Scientist: The target is a NIPSNAP family protein from Paraburkholderia.

Target sequence: MIYELRQYTPNPEKESIMRERFLKTLPLFEKHGLTLVFATNPVEDPRQLWYVLSFESEPARVAAWAAFLADPEWLEIKKQSEVGGPVLQEIKKSILAGDSAVAEALAASK

Starting binder: DEQLLKLFSSLSKEEQLVFFIMMFEQFRRQMKQLLEEAAKSEDEKEKEANAEFIKQLVQMMQELARAFVEHVRENFGGDAQQ

The predicted pose of the binder on its target:
Amino acid sequence: MIYELRQYTPNPEKESIMRERFLKTLPLFEKHGLTLVFATNPVEDPRQLWYVLSFESEPARVAAWAAFLADPEWLEIKKQSEVGGPVLQEIKKSILAGDSAVAEALAASK
Amino acid sequence: DEQLLKLFSSLSKEEQLVFFIMMFEQFRRQMKQLLEEAAKSEDEKEKEANAEFIKQLVQMMQELARAFVEHVRENFGGDAQQ
């Protein structure tokens, strides 16, 4: 398993557009194998959007992103959302390997 | 649970992130299973019990999300300091 944490900071006055675009994107994530684990708006800064995706492997992650980014529905959603300028000020990405030791320890604690 | 806290404390900060994510995956699978059971035609007590478990699971996932965010900000939040 490969996990990807994404942390979005929207540009000023783009918070609602960011949230609306993300919700429209979720069916396309599912279509292309980007599995959403969870999403949240941090309590101390609810303007941000944080979410985690899971993939079976690094090759699967690369292929899923490539397919999603090429999807004409996504390209249209992005185009429409950015008519008034870029939606995102910052994107932070962290790629995490699923740890077999952590998985084994969790199974043993049950 | 005391054993889970002991396990968590023995992990590195990065392993603790993976631990949070794996807990989310477990809760998501439990949620899917409960929703599938609730969709079946069953008696009213079973439906009410499933609804209560789903509500509790949502609350646990919300608390886990807060703990995850706090953990990231405290241990990996170089940008937040600025």

Colleague: The structures are models, so every effect on binding is a prediction rather than a measurement.

Scientist: What does I21A do to the binder?

Colleague: It is predicted to impair binding severely. I21, in the binder's second helix, rests against Y3 and V52 on the target's strands. The mutant has no reliable docked position, probably because alanine is too short to fill that hydrophobic space.

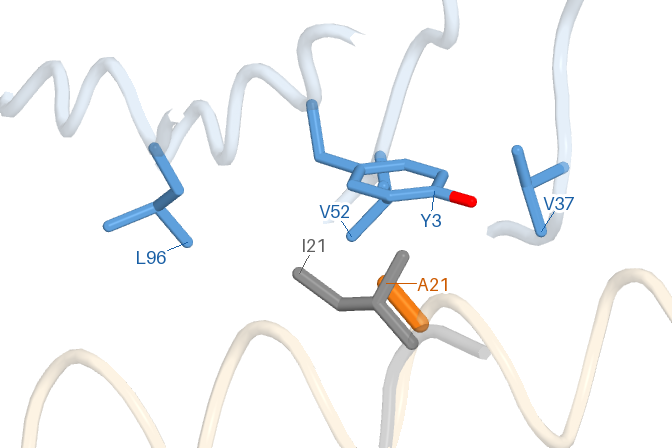
I21A beside target Y3, V37, V52 and L96, with the old side chain in gray, the new one in orange and target residues in blue. In every panel, a dashed line is a polar contact in that particular model; the description keeps to bonds found in a majority of the models.

Scientist: And E15A, on the same helix?

Colleague: Predicted binding is unchanged. E15 touches target V102 but lies near the like-charged D99, while alanine makes no lasting contact. Relief of repulsion may offset lost contact. The starting design remains the current lead.

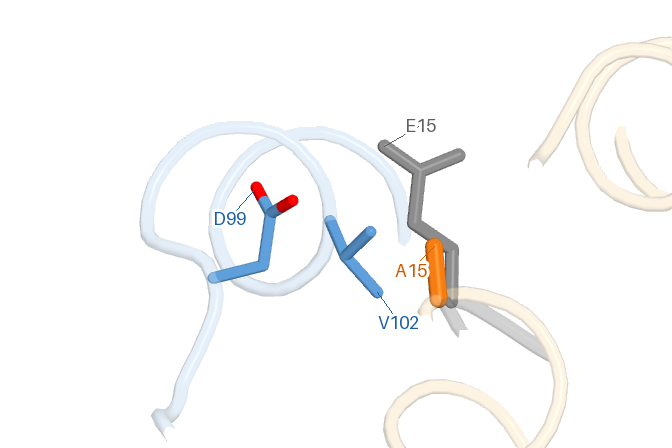
E15A with target D99 and V102.

Scientist: What about F68D?

Colleague: Computed binding goes down sharply. F68, in the third helix, lies against target L5, F38 and W50. Aspartate replaces a large ring with a small charged group that is costly to bury, which likely explains why the binder no longer docks convincingly.

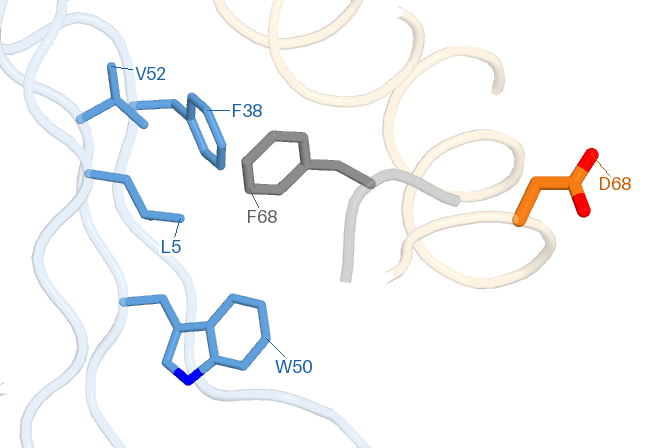
F68D laid onto the earlier design's pose, with target L5, F38, W50 and V52.

Scientist: How does E25H fare?

Colleague: It is predicted to be deleterious. The glutamate lies along target Y3 and V37. With histidine the binder's placement is uncertain, and the contacts don't reveal why.

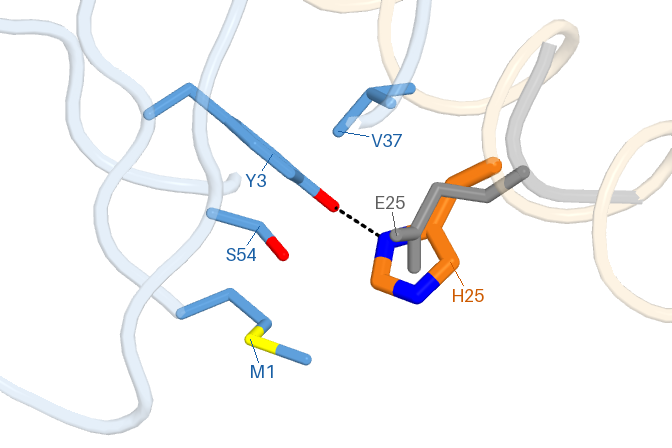
E25H with target M1, Y3, V37 and S54.

Scientist: What happens with V72E?

Colleague: That substitution is expected to hurt. V72, in the third helix, leans on the ring of target W50. No dependable pose emerges with glutamate, suggesting that a charge is poorly suited to this nonpolar contact.

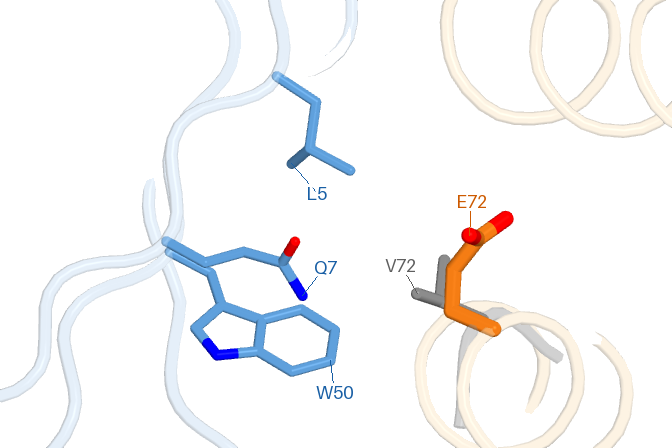
V72E with target L5, Q7 and W50.

Scientist: And L7M, in the first helix?

Colleague: It is predicted to be neutral. Leucine and methionine both touch A105 in the target's C-terminal helix, so either hydrophobic side chain seems adequate. L7 stays.

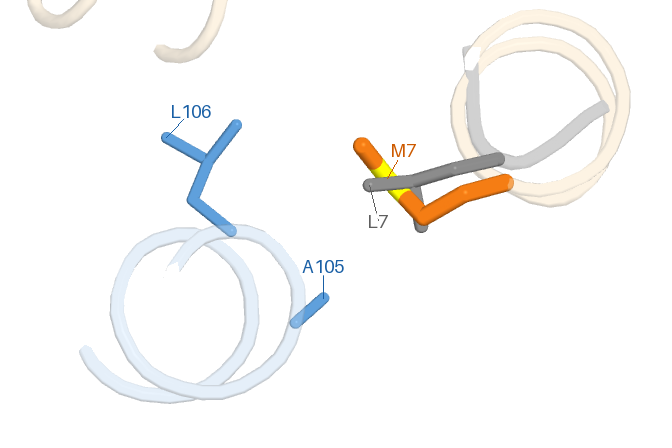
L7M with target A105 and L106.

Scientist: What comes of D79V?

Colleague: Computed binding stays about level. D79, near the binder's C-terminus, only grazes target E90 and K92, and valine has no persistent partner. Binder E14 also loses touch with target L96, at no evident cost. The substitution is not kept.

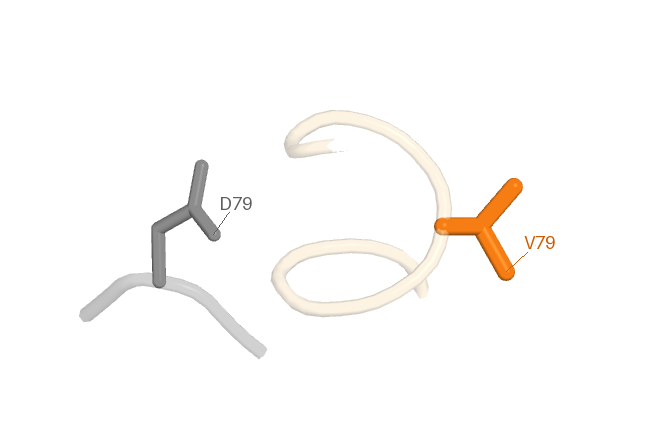
D79V, with the old binder laid onto the new pose and no target residue close enough to draw.

Scientist: How about R28L?

Colleague: Predicted binding is reduced. R28, in the second helix, reaches target V37, and the leucine mutant has no well-defined pose. Arginine's length or polar tip may matter, since a hydrophobic replacement is not enough.

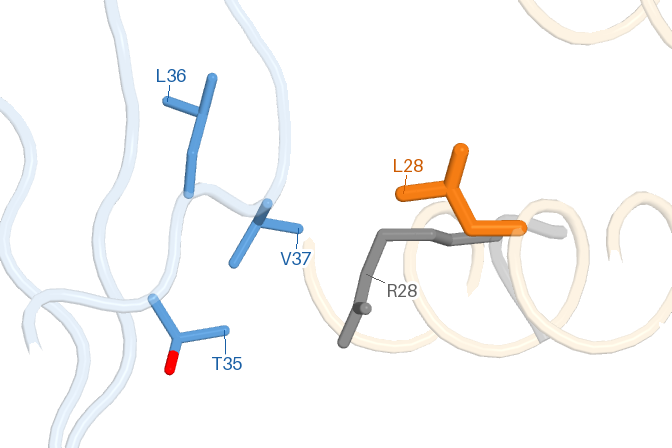
R28L with target T35, L36 and V37.

Scientist: Back at position 25, what does E25Y do?

Colleague: Predicted binding is essentially unchanged. Tyrosine keeps the contacts with target Y3 and V37 and adds a hydrogen bond to S54, without a net gain. So neither losing the charge nor adding a ring explains the histidine result by itself. The current lead keeps E25.

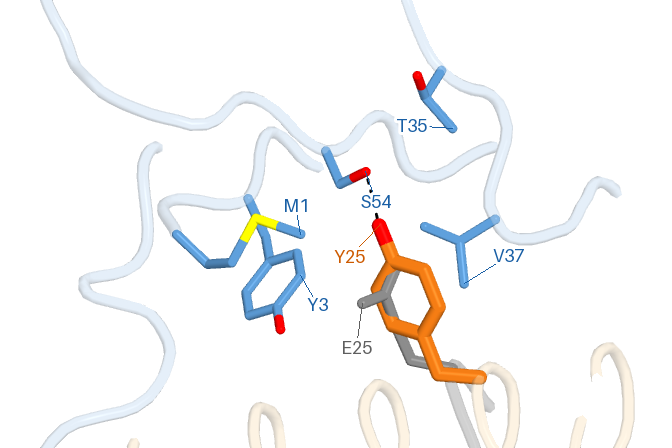
E25Y with target M1, Y3, T35, V37 and S54.

Scientist: What about A65E/F68Y/R73L together?

Colleague: The combination is predicted to impair binding greatly. In the current lead's third helix, A65 skims target T40, F68 sits on L5, F38 and W50, and R73 lies against W50. The mutant cannot be placed reliably. A new charge or hydroxyl near that hydrophobic patch could be responsible, as could losing arginine, but the effects can't be separated.

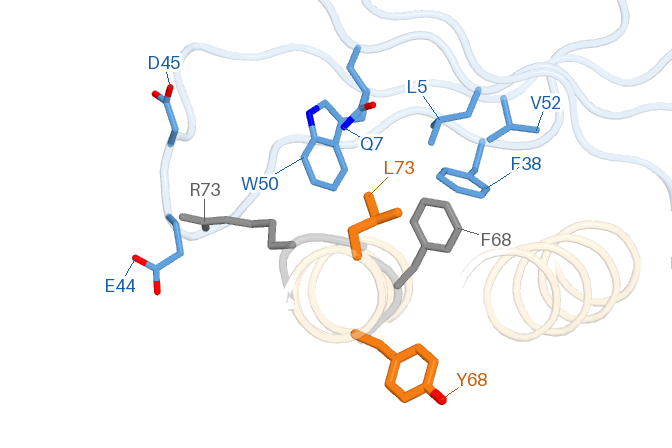
R73L and F68Y with target L5, Q7, F38, E44, D45, W50 and V52.

Scientist: And F24W/E25D/D79F?

Colleague: Computed binding goes down, and the docking becomes uncertain. F24 normally meets target F38, E25 meets Y3 and V37, and D79 is peripheral. Tryptophan may be too bulky or aspartate too short, though no single substitution can be blamed.

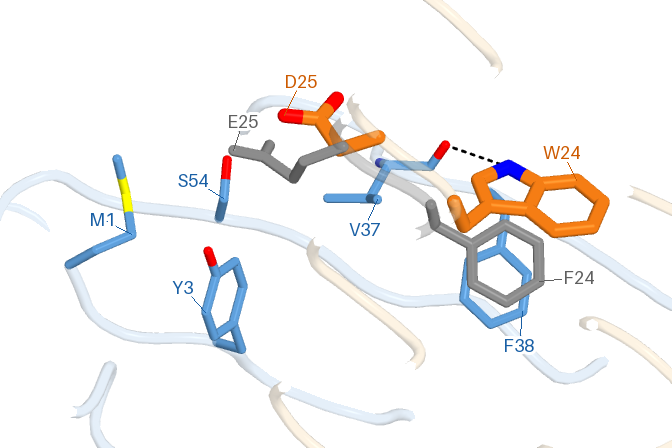
E25D and F24W with target M1, Y3, V37, F38 and S54.

Scientist: What is the effect of M22Q?

Colleague: It is predicted to improve binding. M22, in the second helix, touches target Y3, G98, V102, A103 and L106. Glutamine keeps Y3 and V102 and forms a hydrogen bond to the backbone of D99, while binder V18 gains contact with G98. An amide plausibly suits this loop, whose backbone offers polar partners. This mutant becomes the current lead.

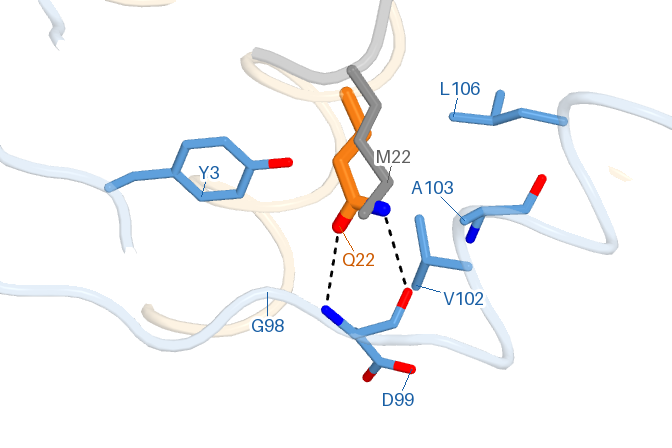
M22Q with target Y3, G98, D99, V102, A103 and L106.

Scientist: What does A80E do on that background?

Colleague: It is predicted to be neutral. Alanine and glutamate alike only brush target K92, so the opposite charges apparently form no useful pair. The current lead is unchanged.

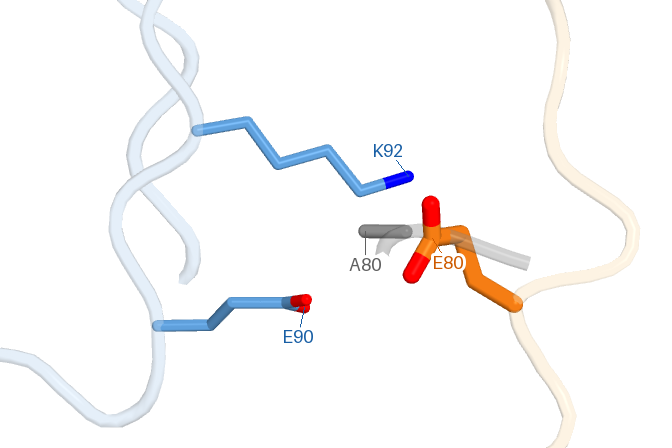
A80E with target E90 and K92.

Scientist: And L17A/Q26H/A80E?

Colleague: This set is expected to help. Alanine at 17 largely gives up leucine's contact with target L96, histidine at 26 settles against L106 where glutamine only grazed it, and E80 remains marginal. Elsewhere, binder E14 gains a hydrogen bond to the backbone of target A97, F68 reaches L96 and V72 reaches L5. Binder L4, F19 and R28 lose contacts with target S109, L106 and V37, respectively.

A80E is neutral alone, which points toward the other two, but neither is isolated. All three pass into the current lead.

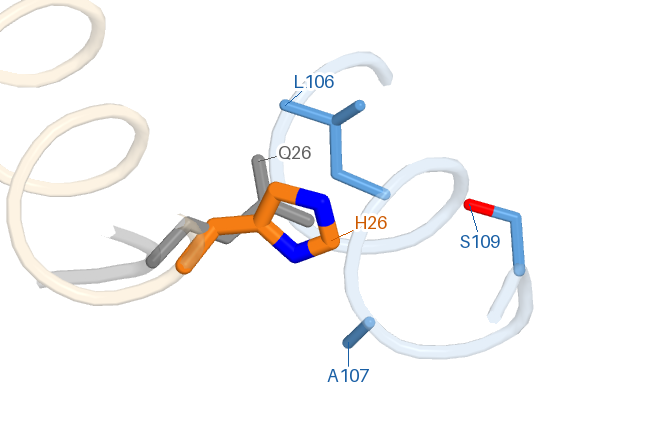
Q26H with target L106, A107 and S109.

Scientist: How does V18W turn out?

Colleague: Predicted binding is greatly reduced. V18, in the second helix, fits against target Y3 and L96. Tryptophan probably overfills that space, and the mutant finds no credible binding position.

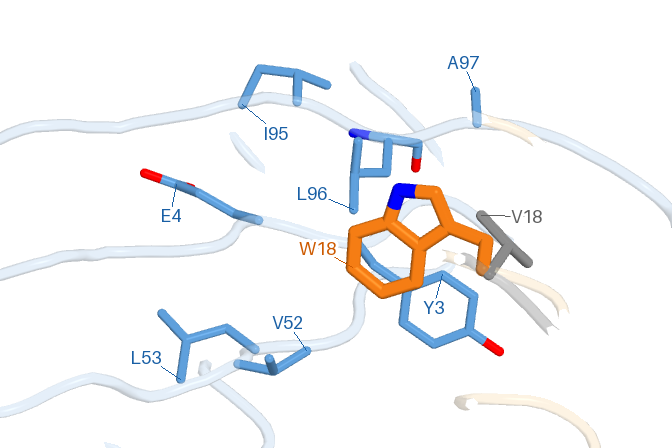
V18W laid onto the earlier design's pose, with target Y3, E4, V52, L53, I95, L96 and A97.

Scientist: What about M23I/F24P/R66H?

Colleague: It is predicted to be strongly deleterious. M23 contacts target L106, F24 covers V37 and F38, and R66 scarcely reaches V43. The mutant's pose is unresolved. Proline is a natural suspect, since it removes an aromatic contact and tends to disrupt a helix, but the other substitutions may contribute.

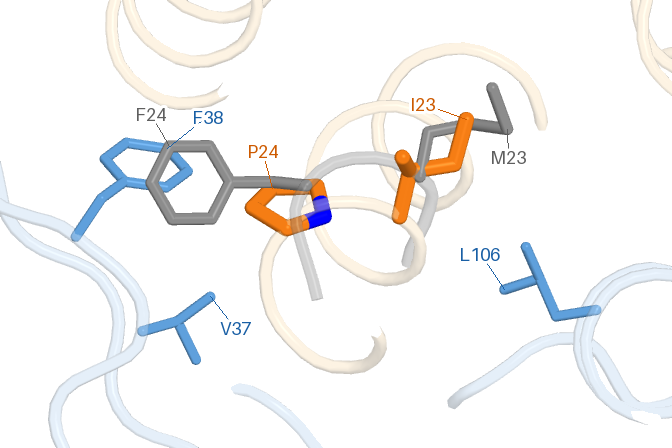
F24P and M23I with target V37, F38 and L106.

Scientist: And A65I?

Colleague: Computed binding goes up. In the current lead, A65 touches target F38. Isoleucine keeps that contact and extends to T40, presumably filling spare room with nonpolar surface. It is carried forward.

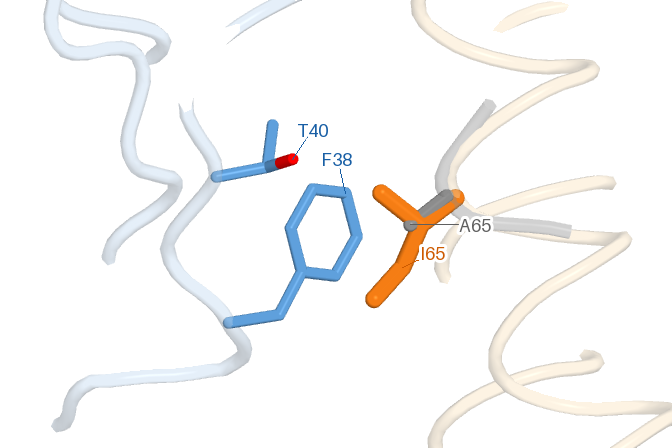
A65I with target F38 and T40.

Scientist: Which design is best overall?

Colleague: The one carrying L17A/M22Q/Q26H/A65I/A80E. Its predicted binding is greatly improved over the start, and its interface is modeled with confidence.

Final binder: DEQLLKLFSSLSKEEQAVFFIQMFEHFRRQMKQLLEEAAKSEDEKEKEANAEFIKQLVQMMQELIRAFVEHVRENFGGDEQQ

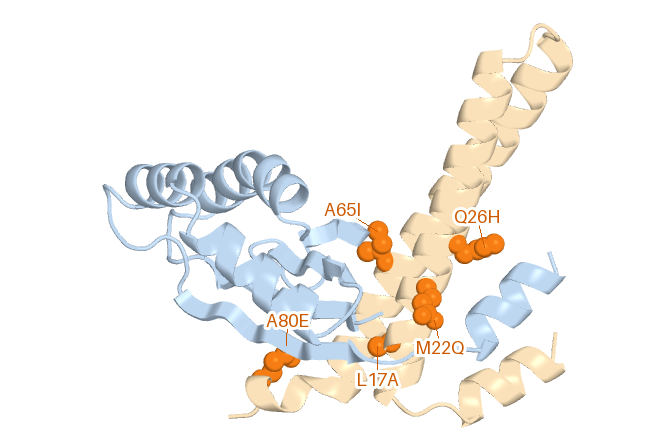
The final complex, with the target in pale blue, the binder in pale orange and side chains that differ from the start as orange spheres.

Scientist: So what does this target want from a binder?

Colleague: The predictions favor well-fitted hydrophobic side chains over the target's strands. From the second helix, binder V18 and I21 cover target Y3, L96, V37 and V52, and F24 meets V37 and F38. From the third, I65, F68 and V72 cover F38, T40, L5 and W50. Position 21 appears to need bulk, 18 a compact side chain, and 65 something larger than alanine.

Polar groups are favored where they find partners. In the final model, binder Q22 hydrogen-bonds to target D99 and the S100 backbone, E25 to Y3, and R28 and E14 to the backbones of V37 and A97. Binder F19, M23 and H26 lie along the target's C-terminal helix, while positions 7, 15, 79 and 80 tolerate the substitutions tried singly.

The predictions argue against acidic residues at 68 or 72, alanine at 21, tryptophan at 18, histidine at 25 and leucine at 28, and, less certainly, against proline within the second helix.